Designing a minibinder for an Aerococcus bacteriocin immunity protein

The surface this binder covers is mostly helical, a band of polar and charged side chains dotted with nonpolar ones, together with a loop at the end of the chain. It belongs to a bacteriocin immunity protein from Aerococcus, and the sequence used may be one domain of that protein. Every structure and binding effect described here is predicted by computation, not measured.

Target sequence: MDLKQSFTESLEHLVESLEANHPEARTTRFVRESLAEVKEAEGVALTGQIQQFLEKAPIVKSSEKLDFSVEEKELWRKVLDHKQLGNNLWGLSL

Starting binder sequence: DEYEKFFKEVKRILKEVNNEEAKELLKEYERYYKARKKWFDELKRLERRGPSKFSDEELKMVKKYKKDRKKVNEAIDKFEKKQEEN

The predicted pose of the binder on its target:
Amino acid sequence: MDLKQSFTESLEHLVESLEANHPEARTTRFVRESLAEVKEAEGVALTGQIQQFLEKAPIVKSSEKLDFSVEEKELWRKVLDHKQLGNNLWGLSL
Amino acid sequence: DEYEKFFKEVKRILKEVNNEEAKELLKEYERYYKARKKWFDELKRLERRGPSKFSDEELKMVKKYKKDRKKVNEAIDKFEKKQEEN
């Protein structure tokens, strides 16, 4: 599974949960908007969007108090695990 | 541009929090922002040119970028832990 497909699928699962449980949260809006941007990106721009999300997400989430369920924590972790994936462009890492 | 908007938002959030961990993260982020901008600008040029071996200059850029990124990620972890205490 390529990076875009893997990241997008993990984000979609996270968005579904956040929309159901935290519809008004700053974090929910950020993840929703980020998913839309990632879907429209390719190449180096895609690499940049994924990295921007992974850097900003913990800052945005930590800026408000959200009580995540066990399921939401796991969905969040699966998205953030992409920090460890390498960049397929010239074998570079994110 | 797009990354500049991202960085401005990060600065705004960190200045609002304004604790020791947020100040350290902002310091590391300013250094990282410069290195990342240089490297991603170079990546865009390389994308148009096609795959090739990296020059000595490009290798220096990616080393700087990775070093500063590691420091920012460490600072983000510290910031997260502090915010969980609040």
């Amino acid at each position: 599974m390529d990076l875009k497909q893997s990241f997008t699928e993990s984000l979609e699962h996270l968005v579904e949960s956040l929309e159901a449980n935290h519809p008004e949260a700053r974090t929910t809006r950020f993840v929703r908007e980020s998913l839309a941007e990632v879907k429209e990106a390719e190449g180096v721009a895609l690499t940049g969007q994924i990295q921007q999300f992974l850097e900003k997400a913990p800052i945005v989430k930590s800026s408000e108090k959200l009580d995540f369920s066990v399921e939401e924590k796991e969905l969040w972790r699966k998205v953030l695990d992409h920090k460890q994936l390498g960049n397929n462009l010239w074998g570079l890492s994110l | 541009d797009e990354y500049e908007k991202f960085f401005k938002e990060v600065k705004r959030i960190l200045k609002e929090v304004n604790n020791e961990e947020a100040k350290e993260l902002l310091k590391e982020y300013e250094r990282y922002y410069k290195a990342r901008k240089k490297w991603f600008d170079e990546l865009k040029r390389l994308e148009r040119r096609g795959p090739s071996k990296f020059s000595d200059e490009e290798l220096k850029m990616v080393k700087k970028y990775k070093k500063d990124r590691k420091k920012v990620n460490e600072a983000i972890d510290k910031f997260e832990k502090k915010q969980e205490e609040n």

The binder has 86 residues and three helices. At the start, helix 1 lies against target Q52, K56 and I59, helix 2 reaches target V44, Q51 and E55, and helix 3 runs from the target's terminal loop to its P58 and S62. All mutations are in the binder. Each variant is built on, and compared with, the best design so far, called the current lead.

1. What happens with Y3L in helix 1 and N73D and Q83H in helix 3? The combination is predicted to be damaging, and the starting design remains the current lead. Binder Y3 rests on target Q52 and hydrogen-bonds to target E55, a bond leucine cannot make. Binder N73 grazes target K83, while binder Q83 bonds to the backbone of target S62. The variant has no reliable placement, so its new contacts are unknown and no one mutation can be blamed.

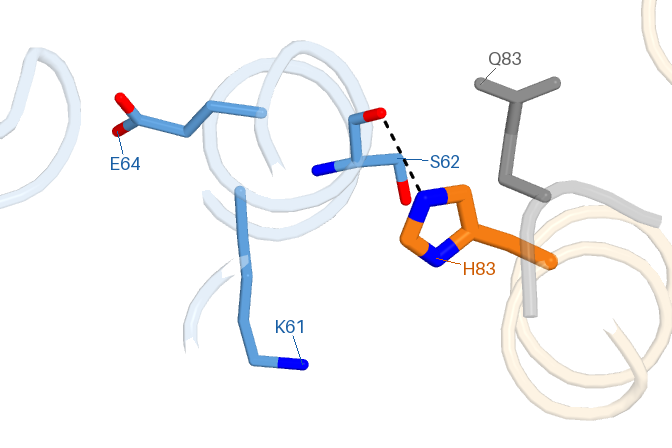
Q83H near target K61, S62 and E64, with the old side chain gray, the new one orange and target residues blue, as in all the close-ups. Each close-up shows one of several predicted models, with close polar atoms joined by dashes; some don't hold up in repeat predictions, and the text doesn't count them.

2. How does the binder fare with I13L in helix 1 and R69K and F79L in helix 3? These are predicted to be advantageous, and all three enter the current lead. Binder L13 keeps the contact with target I59 and adds target K56, while binder L79 touches target I59 and S62 as phenylalanine did. Binder K69 gives up arginine's hydrogen bonds to the backbone of target S93 and L94. Elsewhere, binder L14 meets target I59 and binder D77 forms a salt bridge with target K83, though helix 2 loses some contacts. Better nonpolar packing around target I59 may explain the gain, but the credit is shared.

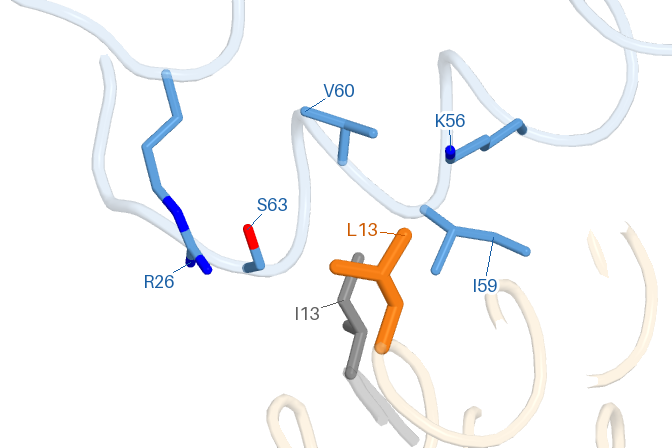
I13L with target R26, K56, I59, V60 and S63.

3. What do D77N, L79Q and Q83K, all in helix 3, do? The prediction is that they are severely damaging, so none is kept. Binder N77 lacks the charge that paired with target K83, and binder Q79 puts an amide where leucine met target I59. Binder Q83 hydrogen-bonds to target K61 in the current lead, and a lysine there could repel it. Any of these might contribute, but the variant cannot be positioned with confidence.

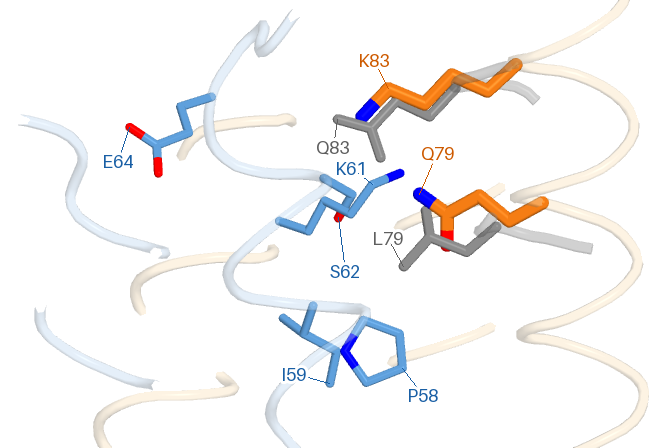
Q83K and L79Q with target P58, I59, K61, S62 and E64.

4. What follows from F6I, F40I and K66M, one in each helix? The set is predicted to be tolerated, and the current lead is unchanged. Binder I6 holds on to target Q52 but loses phenylalanine's contacts with target E55 and K56. Binder F40 only brushes target S93, and isoleucine finds no steady partner. Binder position 66 moves from target L92 to target W90. These particular contacts appear to be negotiable.

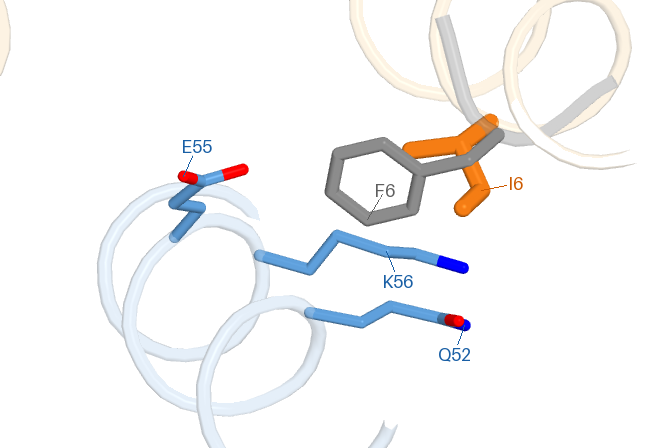
F6I with target Q52, E55 and K56.

5. Do E2D and L14R in helix 1, with F40A in helix 2, make a difference? Hardly any: they are predicted to be tolerated and are not carried forward. None of the new side chains touches the target steadily, so binder position 14 loses target I59. The binder shifts, bringing its E9 against target K56 and its E16 against target S63, which may offset what is lost.

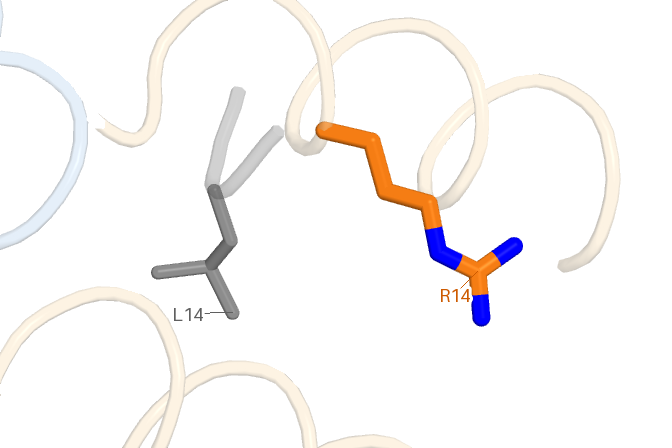
L14R, with the old binder laid onto the new pose and no target residue near enough to draw.

6. What does L79N do on its own in helix 3? This one mutation is predicted to be severely damaging and is dropped. Binder L79 lies against target I59 and S62, and with asparagine no trustworthy complex emerges. An amide is costly to bury without hydrogen-bond partners, so the position probably needs a nonpolar side chain. That fits phenylalanine and leucine both serving here, and glutamine appearing in variant 3.

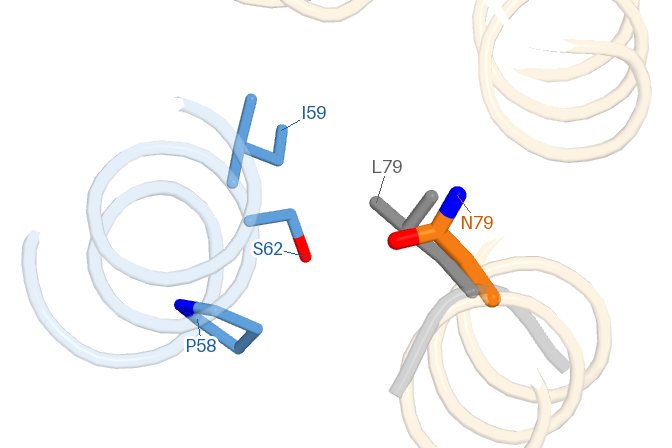
L79N with target P58, I59 and S62, the variant laid onto the earlier design's pose.

7. How do L14Y and E16R in helix 1 and E80K in helix 3 turn out? A strongly damaging effect is predicted, and the current lead stands. Binder L14 touches target I59, binder E16 forms a salt bridge with target R26, and binder E80 sits on target P58 and bonds to target W76. The variant's placement is uncertain. Two charge reversals near basic target residues are plausible culprits, though tyrosine's bulk could also matter.

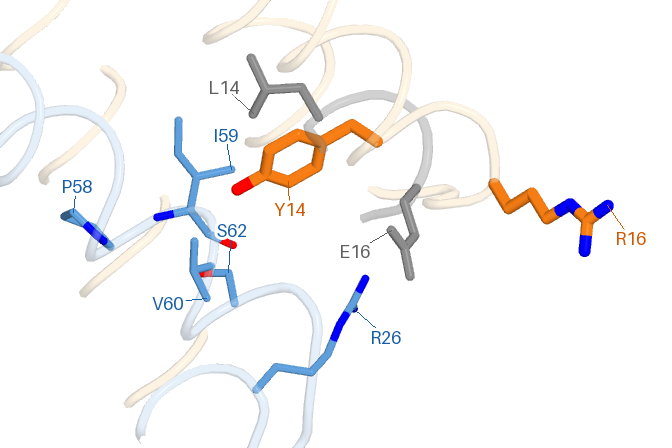
L14Y and E16R with target R26, P58, I59, V60 and S62, the variant laid onto the earlier design's pose.

8. What comes of V17I in helix 1? It is predicted to be advantageous and joins the current lead. Both side chains lie against target S62 and S63, and isoleucine's extra carbon may fill that space more snugly. Binder E80 gains a salt bridge with target K61 as binder Q83 lets go of that residue, and binder V62 meets target L92. The credit belongs to this mutation, although the mechanism is less certain.

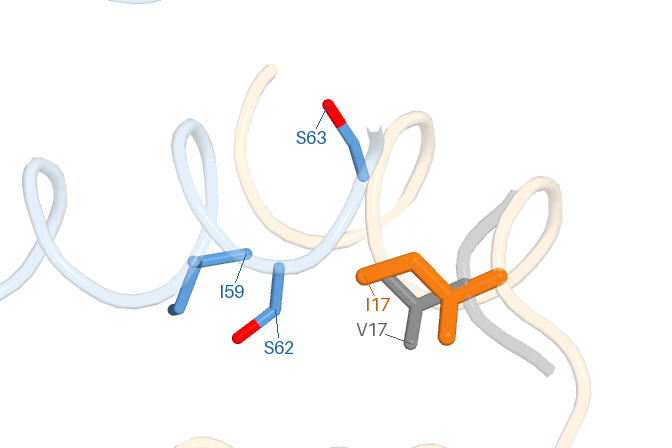
V17I with target I59, S62 and S63.

9. What about Y3H in helix 1, with Y32K and F40T in helix 2? Together they are predicted to be highly damaging and are discarded. Binder Y3 only skims target Q52 and E55, and binder F40 skims target S93, whereas binder Y32 hydrogen-bonds to target E55. Since position 40 has accepted isoleucine and alanine, suspicion falls more on the lost tyrosines. There is no dependable model of the complex to settle it.

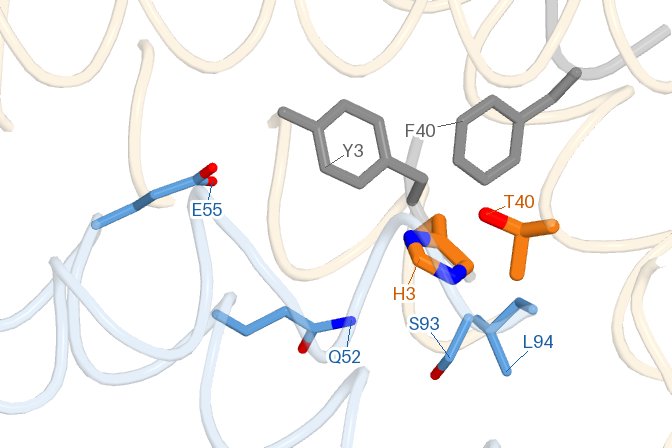
Y3H and F40T with target Q52, E55, S93 and L94.

10. What is the effect of K44N in helix 2? The mutation is predicted to be tolerated, leaving the current lead in place. Neither lysine nor asparagine makes a lasting target contact, which probably explains why removing the charge matters so little. Binder Y32 gains a hydrogen bond to target Q51 without evident benefit.

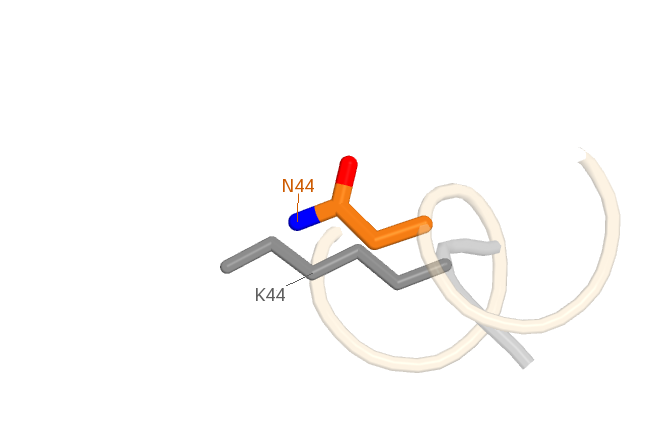
K44N, with no target residue near enough to draw.

11. How does the design respond to Y65L in helix 3? This is predicted to be tolerated, and it is not adopted. Binder Y65 lightly touches target Q51, W90 and G91, while leucine settles against target L94, a natural nonpolar partner. Binder K69 gains a salt bridge with target E55, but binder V62 loses target L92. The exchange seems roughly even.

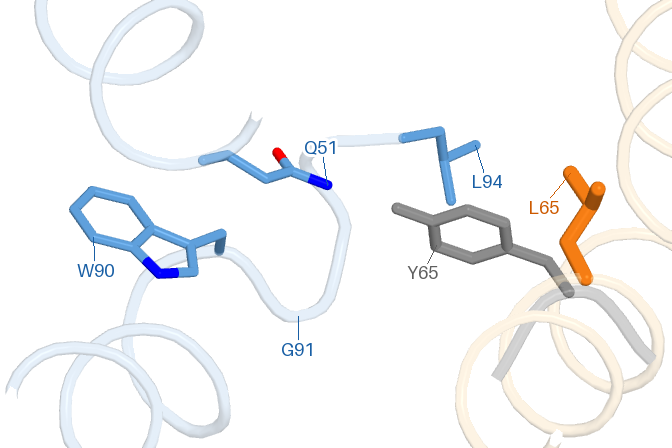
Y65L with target Q51, W90, G91 and L94.

12. Where do L13E in helix 1 and L25M and L43Y in helix 2 take the design? They are predicted to be very damaging, and none is retained. Binder E13 stays on target I59 but loses target K56, and it pairs with target R26 as binder E16 loses that salt bridge. Binder M25 keeps leucine's contact with target I59, while binder Y43 loses target L94. Placing a charge against nonpolar I59 for no net gain in salt bridges may be costly, though it is not tested alone.

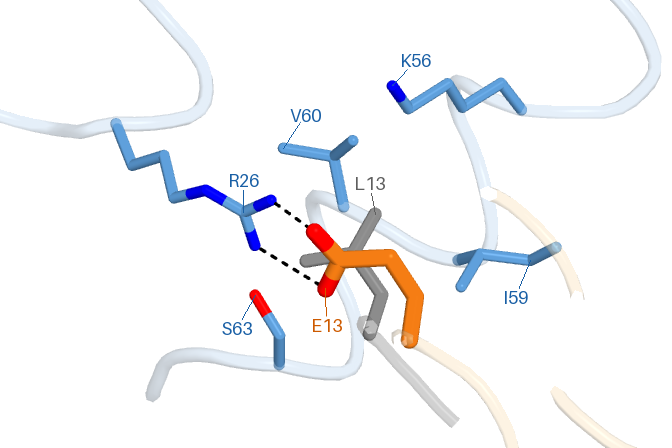
L13E with target R26, K56, I59, V60 and S63.

13. What results from Y3R and V10G in helix 1 and L43I in helix 2? The predicted effect is heavily damaging, so the current lead stays. Binder R3 loses tyrosine's faint contacts with target Q52 and E55. Binder G10 grazes only target I59, where valine also reached target K56, and binder position 43 trades target L94 for L92. Binder L79 also comes off target I59. Glycine tends to destabilize helices, which could loosen this whole patch.

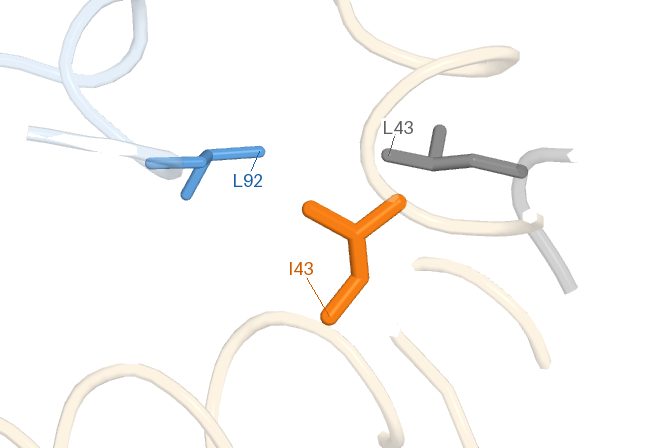
L43I with target L92, the old binder laid onto the new pose.

14. Does E80D in helix 3 change matters? The shorter acid is predicted to be tolerated, and glutamate stays. Binder D80 keeps the salt bridge with target K61 and the hydrogen bond to target W76, and it rests on target P58. Binder L13 loses target K56 and binder V62 loses target L92. The carboxylate seems to matter more than the length of its tether.

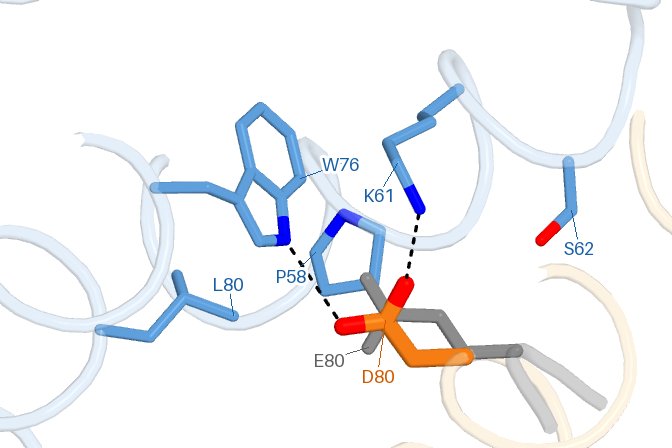
E80D with target P58, K61, S62, W76 and L80.

15. What happens with K66L, N73D and Q83H in helix 3? The trio is predicted to be advantageous and becomes part of the current lead. Binder position 66 leaves target L92 and just brushes target N87. Binder D73 lies against the oppositely charged target K83, though also near the like-charged target E55. Binder H83 keeps glutamine's contacts with target S62 and the E64 backbone, and adds a bond to the K61 backbone. Binder R36 also bonds to target Q52. N73D and Q83H appeared in variant 1, so either Y3L was the trouble there or the other differences between the designs matter.

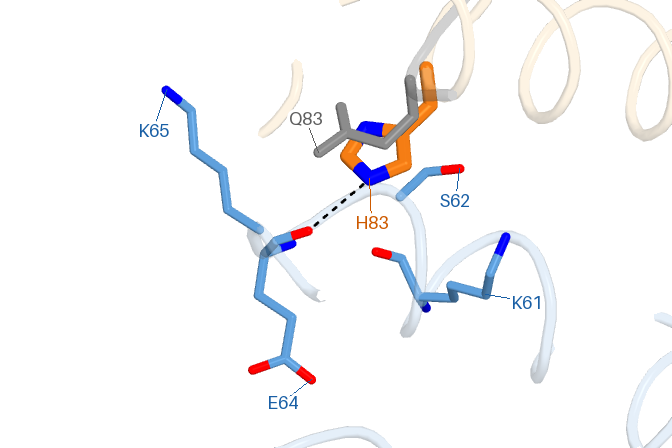
Q83H with target K61, S62, E64 and K65.

16. What do E2D in helix 1 and L59Y and E84D in helix 3 bring? They are predicted to be tolerated, and the current lead does not change. Binder position 2 loses a glancing contact with target Q49, and binder position 59 has no steady partner before or after. Binder D84 preserves glutamate's salt bridge with target K61. Binder R36 loses its bond to target Q52 at no evident net cost.

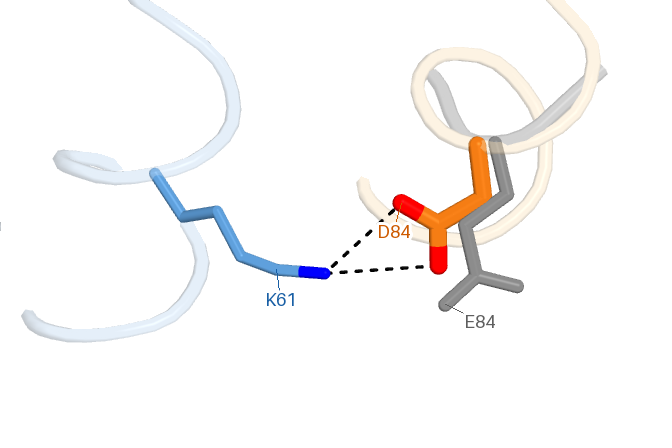
E84D with target K61.

17. How does the binder do with F6L in helix 1 and E80Y and E84D in helix 3? This variant is predicted to be severely damaging and is set aside. Binder L6 still meets target Q52 and K56. Binder Y80 lies on target P58, K61 and W76 and hydrogen-bonds to K61, but cannot replace glutamate's salt bridge. Binder D84 loses its own bridge to target K61, and helix 2 loses contacts with target V44 and Q52. Because E84D was tolerated in variant 16, leaving target K61 without either acidic partner is a likely cause.

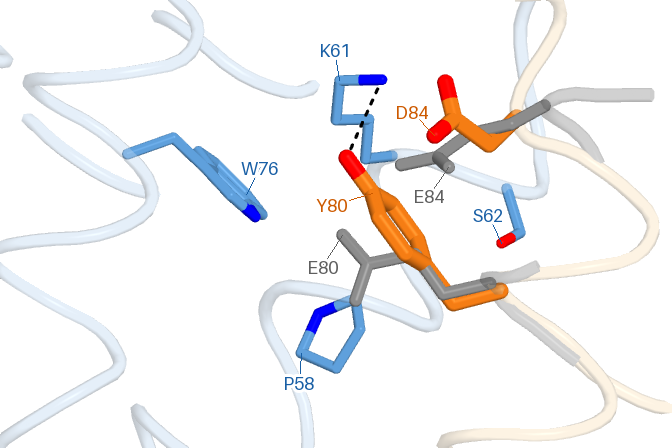
E80Y and E84D with target P58, K61, S62 and W76.

The best design overall is variant 15, which carries I13L, V17I, K66L, R69K, N73D, F79L and Q83H. It is predicted to bind far better than the starting design, with a confidently modelled interface.

Final binder sequence: DEYEKFFKEVKRLLKEINNEEAKELLKEYERYYKARKKWFDELKRLERRGPSKFSDEELKMVKKYLKDKKKVDEAIDKLEKKHEEN

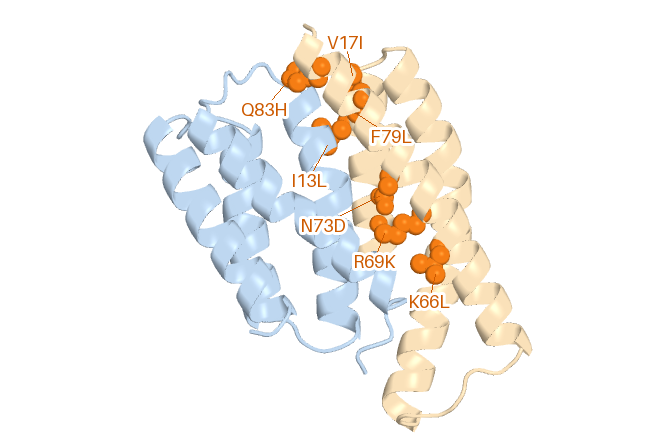
The whole final complex, with the target pale blue, the binder pale orange and side chains that differ from the start as orange spheres.

The predictions favor a nonpolar core around target I59, S62 and S63, supplied by binder L13, L14, I17, L25 and L79. Single mutations give the firmest lessons: isoleucine is preferred to valine at binder position 17, and asparagine cannot replace leucine at 79. Around this core, they favor acids facing the target's basic residues, with binder E9 at target K56, E16 at R26, D77 at K83, and E80 and E84 at K61. The best design also meets target E55 with binder Y29, Y32 and K69, and bonds to the target backbone through binder H83.

Binder positions 2, 40, 44, 59 and 65 accept the substitutions seen in the tolerated variants. The predictions argue against a polar side chain at binder position 79 and, on the weaker evidence of combined mutations, against a charge at 13, glycine at 10, removing the acids at 16, 77 or 80, and replacing Y3, Y32 or L43.